Antibody Fv design against a bacterial 2-iminobutanoate/2-iminopropanoate deaminase

The target is a bacterial 2-iminobutanoate/2-iminopropanoate deaminase: MGNIIRKDTNNRMSQIVIHNDTMYLAGQVGSVETKDVSTQTSEVLNKIDNLLKNAGSDKTKILSAIIYLSNISDFNKMNKVWDNWLPENCAPARATIEAKLVLPKLLVEISIIATR

The starting Fv, numbered sequentially along each chain, is the first template: VH: EVQLVQSGAEVKKPGESLKISCKGSGYDFTHYSIGWVRQMPGKGLEWMGLIFPSESSSEYSPSFQGQVTISADKSITTAYLQWSSLKASDTAMYYCARVYVSRGEFSLSWGQGTLVTVSS VL: DIVMTQTPLSSPVTLGQPASISCRSSQSLYLPAFGDQLSWLQQRPGQPPRLLIYEASKRYSGVPDRFSGSGAGTDFTLKISRVEAEDVGVYYCMQYKEDLKTFGGGTKVEIK

In silico complex, binder last:
Amino acid sequence: MGNIIRKDTNNRMSQIVIHNDTMYLAGQVGSVETKDVSTQTSEVLNKIDNLLKNAGSDKTKILSAIIYLSNISDFNKMNKVWDNWLPENCAPARATIEAKLVLPKLLVEISIIATR
Amino acid sequence: EVQLVQSGAEVKKPGESLKISCKGSGYDFTHYSIGWVRQMPGKGLEWMGLIFPSESSSEYSPSFQGQVTISADKSITTAYLQWSSLKASDTAMYYCARVYVSRGEFSLSWGQGTLVTVSS
Amino acid sequence: DIVMTQTPLSSPVTLGQPASISCRSSQSLYLPAFGDQLSWLQQRPGQPPRLLIYEASKRYSGVPDRFSGSGAGTDFTLKISRVEAEDVGVYYCMQYKEDLKTFGGGTKVEIK
């Protein structure tokens, strides 16, 4: 069994869990002070960039992404931000689903698995 | 470094218009809301309203609805508070505040304040 | 509108002694997964306010550990375990559960 490294841990969860070279990020959400899905997506992707960087990785090394939208009609607006953020030839395995998020003001949540 | 720099002190007469500013730097302006807070001489803090720069939409506390206009210009990362016709009772210190609220996160950064004096 | 009621209005304290400030909200500030959306601010004379406590009990970065927050739901307390000269000022609770924030009336802490 390889070592498990946990970063930014409280009683309930860690923001990053690393086992061997695989990194598991907690689901990321934006601010409830942000009222549109494009801006919340940008906030979430920026948080993901920071978490990856702080753990010795970057967005070119994302393996898997699950995108949760509170309203599936936001699919195109979210993708416009995602596509602009993503480098060429680095697309992860990705799923996008509609889900009721923990608060109504949250429009998008993104769960990431990456390598180092 | 995150900074909120407000425009300088103002001395005005009743009936005059005024627009004061709050320039944000060191962060993505559209990821945060900007609130305006009034503090009358010797009094407590009063939340006037806020703007969500990504949508250029503003919300006002009931006692300030229709009394002021809150706006922003994203191209210069600046929020504004303006009066079309000042009253002596508008004499106060005015702060802008940058707000971020997310799961497990809260930040509240303040400008230095703008003193507005309205007298004959 | 969430009304914030703060007591006392004034808290004269001997240096090195504790101070305690109460704040009550007209409705619960709790949000699932987000906790109690209550902050405590300090305003020193002639200065803008600064954030001390958020989520009812979490100290903001750089805030001395003599400041502690407690409470949940509608009733919250800020404590200063040993008041120092630089702690003179006005303290406010502020709810941030809603977009439109509201403040308590403030508590002046002063050295007697």

All structures and binding effects described here are predicted by computation, and none is measured in a laboratory.

Step 1 makes heavy-chain E105→N, which scores far below the template. In the starting design, this CDR-H3 glutamate forms a salt bridge with K47, on a helix of the target. Asparagine is shorter and uncharged, and it only grazes the lysine. Losing the charge pair probably explains the drop in this setting, and E105 stays.

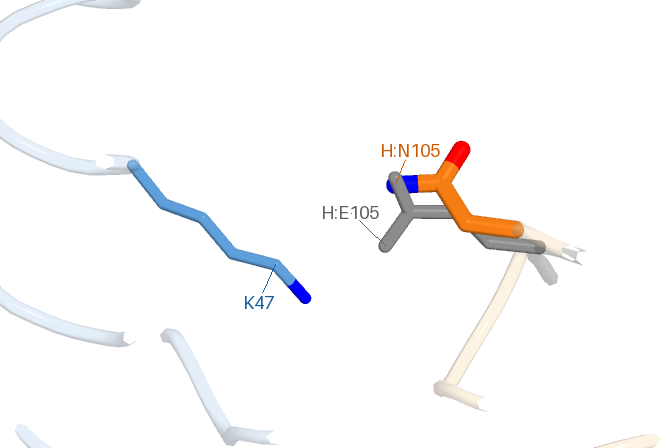
Heavy-chain E105→N beside target K47, with the old side chain in gray, the new one in orange and the target in blue. Only one of the repeated predictions is pictured each time, with dashes for its possible hydrogen bonds; the discussion ignores those that don't recur across predictions.

In step 2, heavy-chain R103→K leaves predicted binding about the same. The CDR-H3 arginine hydrogen-bonds to the backbone of target G27, rests against target V29 and forms a salt bridge with target E109. Lysine keeps the positive charge but holds only the V29 contact, which suggests that the arginine's specific polar bonds add little net benefit. The mutation is not kept.

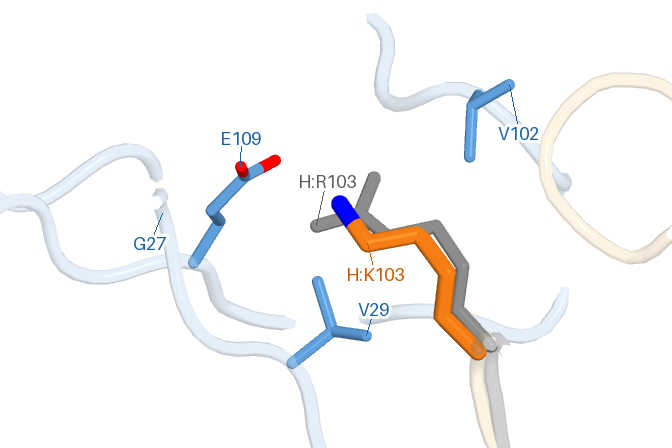
Heavy-chain R103→K with target G27, V29, V102 and E109.

Step 3, heavy-chain Y100→F, is predicted to impair binding. This CDR-H3 tyrosine lies against target S31 and K47 and hydrogen-bonds to the lysine. Without the hydroxyl, the ring touches target S31 and E43 but loses K47, and heavy-chain V99 also loses its contact with target E33. The hydroxyl seems to supply both a bond and a way of positioning the loop, and the template keeps Y100.

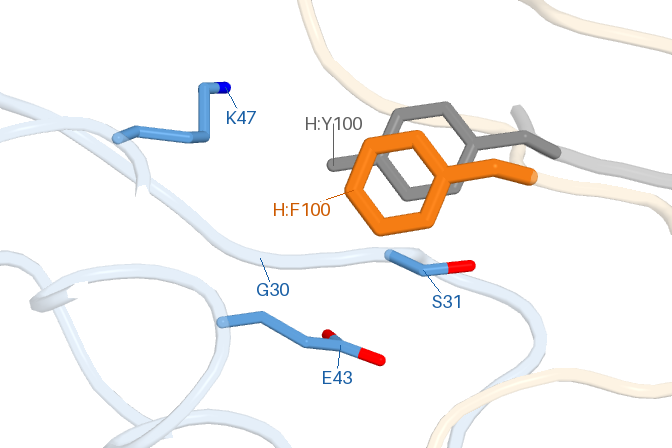
Heavy-chain Y100→F among target G30, S31, E43 and K47.

Step 4 introduces heavy-chain H31→W in CDR-H1 and scores above the template. Histidine contacts target S42 and E43, with a hydrogen bond to S42. Tryptophan gives up that bond and lies against E43 and N46 on the same helix.

CDR-H2 adjusts as well. Heavy-chain S54 switches its hydrogen bond from target D36 to the backbone of target K35, while heavy-chain E55 loses both its bond to the D36 backbone and its close approach to that residue's negative charge. The gain may come from the broader ring, the reduced repulsion or both. This variant becomes the template.

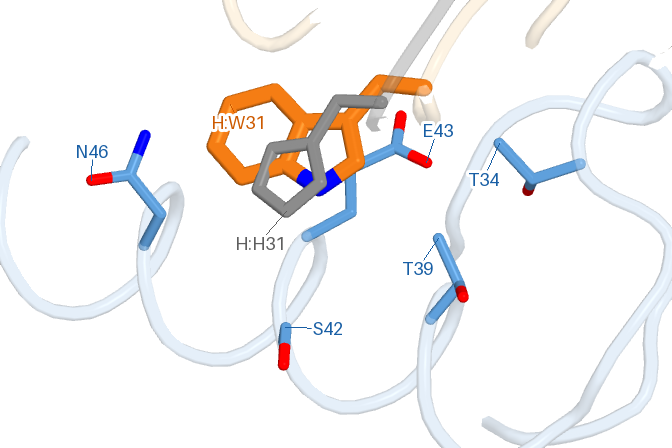
Heavy-chain H31→W with target T34, T39, S42, E43 and N46.

Light-chain A33→T, in step 5, scores about level with the template. The CDR-L1 alanine sits against target V102, whereas the branched, more polar threonine only brushes it. Elsewhere, heavy-chain W31 picks up a contact with target S42. These small differences may offset each other, and alanine is retained.

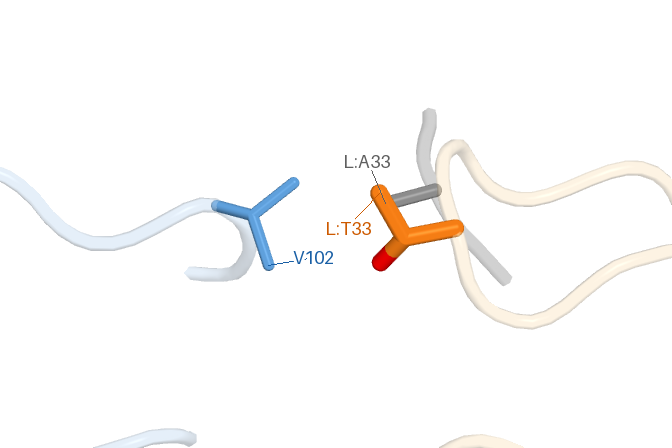
Light-chain A33→T next to target V102.

Step 6 repeats heavy-chain R103→K, now alongside heavy-chain W31, and again predicted binding hardly moves. Lysine makes only glancing contact with target G27, V29 and E109, all of which arginine engages. The two steps together suggest that a long, positive side chain serves here even without arginine's exact bonds. R103 remains in the template.

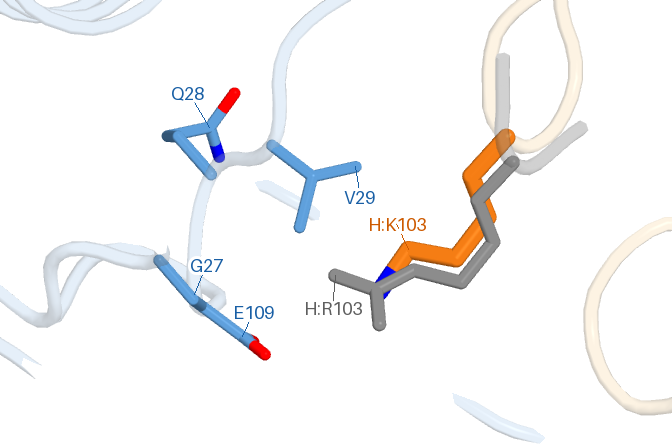
Heavy-chain R103→K near target G27, Q28, V29 and E109.

Step 7 shortens a CDR-H2 side chain with heavy-chain E55→D, and this is predicted to improve binding. Both acids rest against target K35, so the direct partner is unchanged, but neighbouring heavy-chain S54 gains a contact with target T34. One plausible reading is that the shorter side chain lets CDR-H2 settle more closely against this target loop. D55 is carried forward with W31.

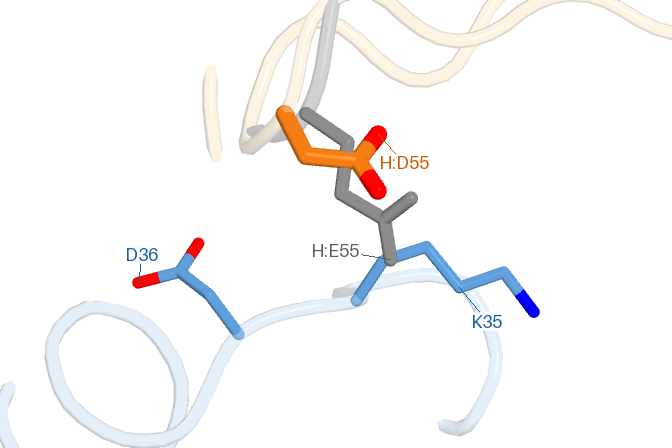
Heavy-chain E55→D beside target K35 and D36.

With heavy-chain Y100→E, step 8 scores far below the template. Here the tyrosine lies against target S31 and E43 and hydrogen-bonds to target E43 and K47, while glutamate scarcely reaches target S31 and E33. Heavy-chain S102 also loses its hydrogen bonds to the target's G30 backbone and K47, and heavy-chain S54 leaves target T34. Taken with step 3, this suggests that the site needs both the ring and the hydroxyl. The mutation is dropped.

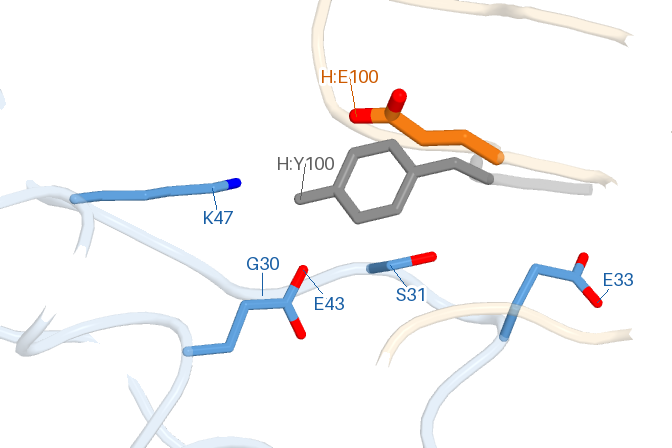
Heavy-chain Y100→E with target G30, S31, E33, E43 and K47.

Step 9 tries heavy-chain T30→F, which is predicted to impair binding. This CDR-H1 position is at the edge of the interface, where threonine and phenylalanine alike only skim target T34 and T39. The contacts do not explain the loss. T30 stays.

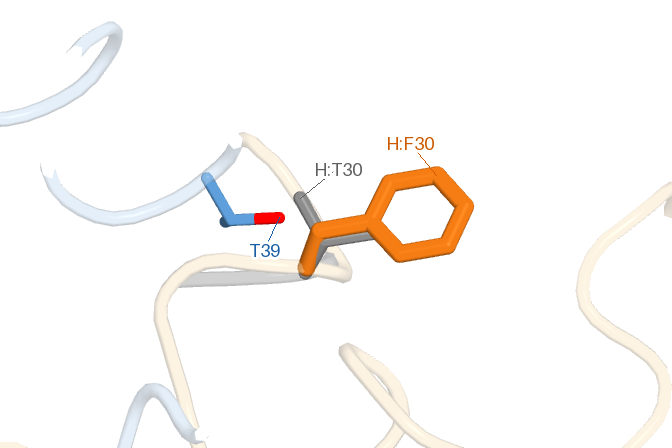
Heavy-chain T30→F near target T39.

Step 10 combines heavy-chain P53→I, heavy-chain V101→N and light-chain E98→N, and the variant scores above the template. Position 53 in CDR-H2 has no lasting target contact before or after. In CDR-H3, N101 keeps the main-chain hydrogen bonds to target S31 and V32 and still lies against V32, but lacks valine's contact with target E33. Position 98 in CDR-L3 stays at the fringe of target K105.

Nearby, heavy-chain S102 gains a hydrogen bond to the backbone of target V29, and light-chain D99 no longer sits close to the like-charged target E33. These indirect changes could account for the gain, though no single mutation can be credited. All three enter the template.

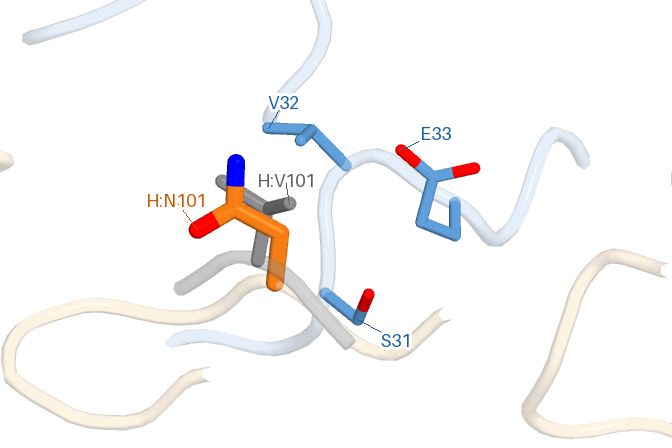
Heavy-chain V101→N along target S31, V32 and E33.

Step 11 makes heavy-chain F52→N, heavy-chain V99→Y and light-chain D99→L, which together are predicted to impair binding severely. In the template, F52 lies against target E33 and K35, V99 touches target E33, and D99 forms salt bridges with target K35 and K105. The variant cannot be placed reliably on the target, so its contacts are unknown. Removing a ring and a charge while adding bulk around one target loop may be too disruptive, but the effects cannot be separated. None is kept.

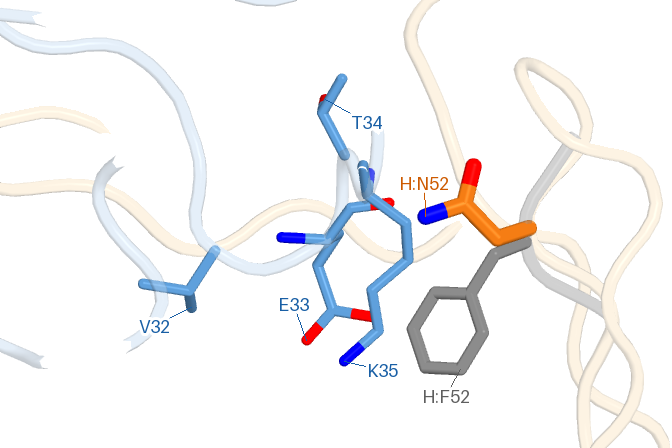
Heavy-chain F52→N, overlaid on the earlier design's pose, with target V32, E33, T34 and K35.

In step 12, heavy-chain S102→A, heavy-chain R103→G and light-chain D99→F score far below the template. Alanine loses serine's hydrogen bonds to target K47 and the backbone of target V29 and G30. Glycine keeps neither of arginine's contacts, with target G27 and V29. Phenylalanine rests against target E33 and K105 but cannot replace aspartate's salt bridges.

Heavy-chain W31 and F52 gain some packing, but W31 loses a main-chain hydrogen bond to target T34, and heavy-chain S33 lets go of target E33. The broad loss of polar contacts probably outweighs the added packing, and the set is discarded.

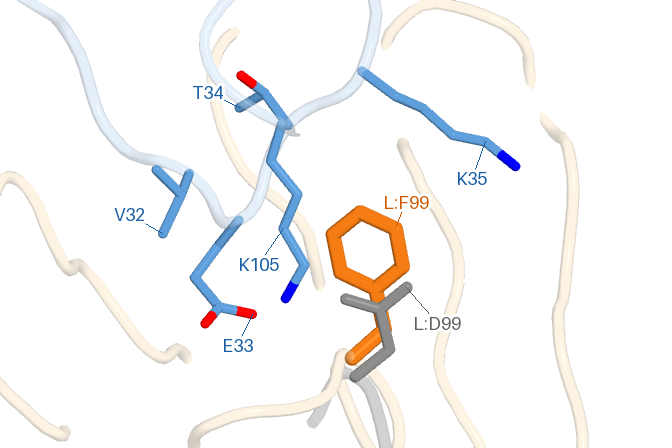
Light-chain D99→F with target V32, E33, T34, K35 and K105.

Heavy-chain L50→K, in step 13, makes no appreciable difference to predicted binding. The CDR-H2 leucine hardly reaches target E33, whereas lysine forms a salt bridge with it, and heavy-chain S57 gains a hydrogen bond to target K35. However, light-chain D99 loses its salt bridge to target K35 and again comes close to the negative charge of target E33. The new charge pair appears to be traded for an existing one, and L50 stays.

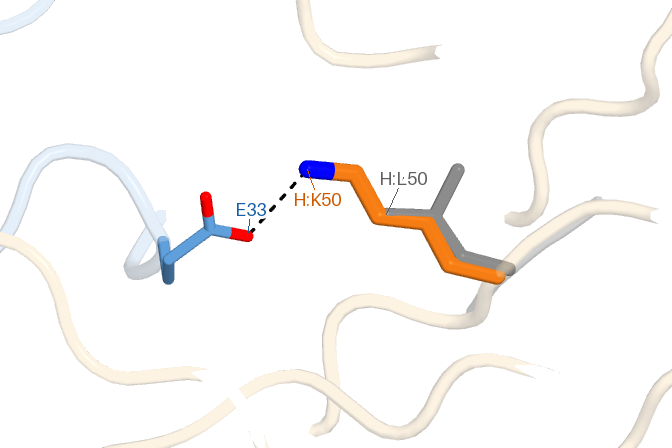
Heavy-chain L50→K beside target E33.

Step 14, heavy-chain T30→L, scores on a par with the template. Like threonine, leucine makes only marginal contact with target T34 and T39. It is tolerated where phenylalanine is not, perhaps because it is smaller and more flexible, but it is not carried forward.

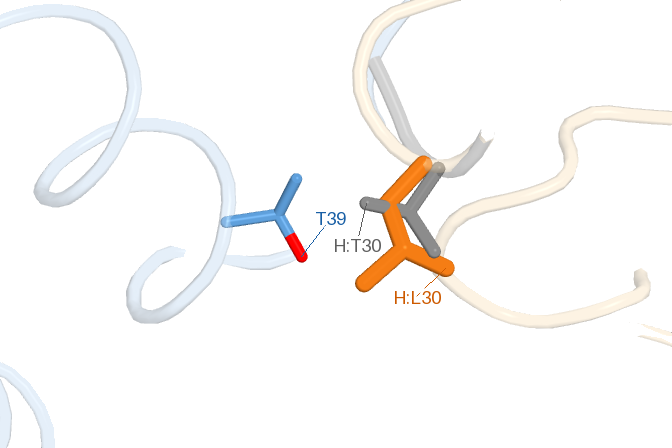
Heavy-chain T30→L near target T39.

Step 15 makes heavy-chain E105→T, and predicted binding is essentially unchanged. In this template the glutamate only grazes target K47, and threonine has no persistent target contact. In step 1 there is a salt bridge to lose and here there is none, which may explain the contrast, although the replacement residues also differ. The template keeps E105.

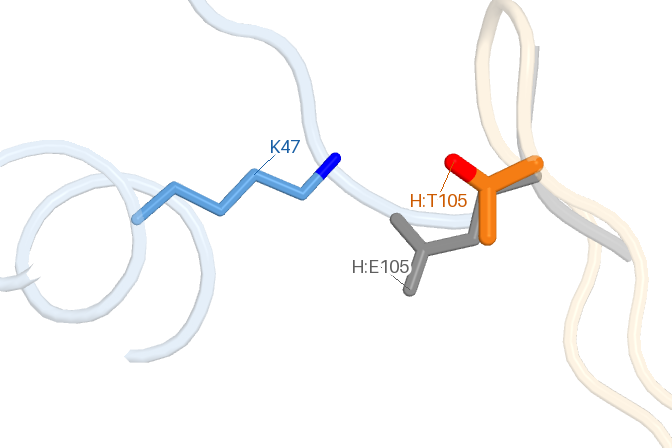
Heavy-chain E105→T with target K47.

In step 16, light-chain A33→Y is predicted to impair binding. Alanine and tyrosine both lie against target V102, so the much larger side chain finds no new partner. The contacts show no clear cause, though the ring may be awkward to fit where alanine and threonine are accepted. A33 stays.

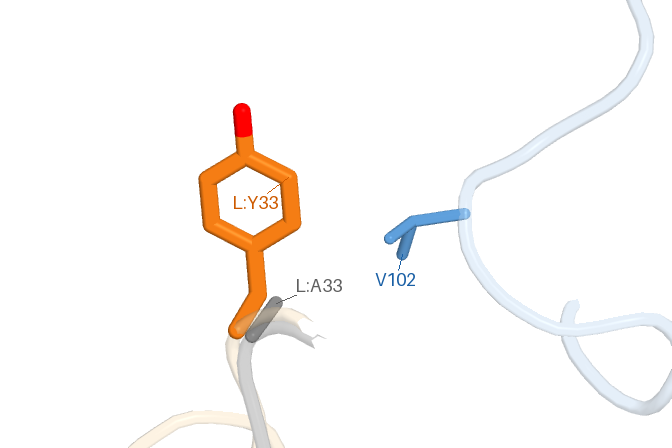
Light-chain A33→Y next to target V102.

Step 17 combines heavy-chain T30→I, light-chain L31→T and light-chain D99→P, and scores below the template. Isoleucine gains a contact with target T39. In CDR-L1, however, threonine largely loses leucine's hydrophobic contact with target L103, and in CDR-L3 proline gives up the salt bridges to target K35 and K105. The light-chain losses are a likely cause, though no mutation is isolated here. The template is unchanged.

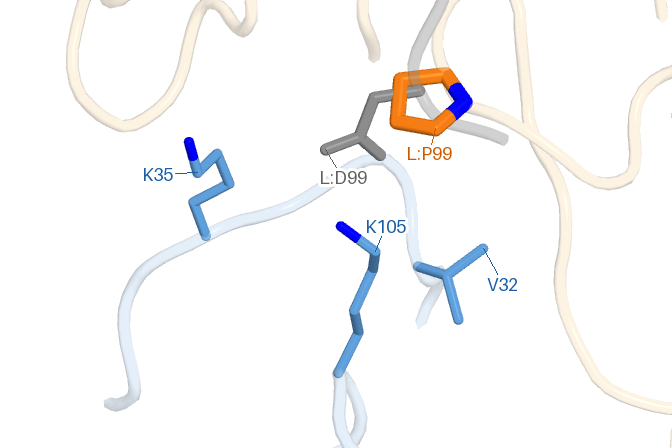
Light-chain D99→P with target V32, K35 and K105.

The best design is the template from step 10, which scores far above the starting Fv. It carries heavy-chain H31→W, P53→I, E55→D and V101→N, together with light-chain E98→N.

Its sequence is: VH: EVQLVQSGAEVKKPGESLKISCKGSGYDFTWYSIGWVRQMPGKGLEWMGLIFISDSSSEYSPSFQGQVTISADKSITTAYLQWSSLKASDTAMYYCARVYNSRGEFSLSWGQGTLVTVSS VL: DIVMTQTPLSSPVTLGQPASISCRSSQSLYLPAFGDQLSWLQQRPGQPPRLLIYEASKRYSGVPDRFSGSGAGTDFTLKISRVEAEDVGVYYCMQYKNDLKTFGGGTKVEIK

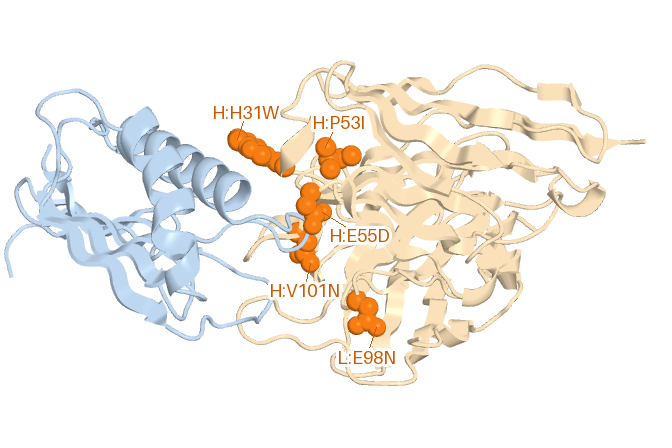
The whole final complex, with the target in pale blue, the binder in pale orange and the side chains that differ from the start as orange spheres.

The predictions favor a binder that follows the target loop from G27 to K35 and also covers the helix bearing E43, N46 and K47. In heavy-chain CDR-H3, position 100 does best with tyrosine, whose ring lies against target S31 while its hydroxyl reaches target E43 and K47. Position 101 bonds through its main chain with either valine or asparagine, serine at 102 links the target loop to K47, and position 103 accepts arginine or lysine. Elsewhere in the heavy chain, the preference is for a broad tryptophan at 31 against the helix and a short acid at 55 beside target K35.

Around target E33, the favored design keeps heavy-chain S33, F52 and V99 and the positive light-chain K101. Light-chain D99 pairs with target K35 and K105; every variant replacing it scores lower, although always with other mutations present. Nonpolar light-chain L31, A33 and F34 cover the target's hydrophobic V32, V102, L103 and L106.

The predictions argue against removing the hydroxyl or ring of heavy-chain Y100, placing aromatic bulk at heavy-chain 30 or light-chain 33, and neutralizing heavy-chain E105 while it forms a salt bridge with target K47. They also disfavor stripping several polar contacts at once, and they show no gain from a new salt bridge to target E33 that comes at the cost of a neighbouring one.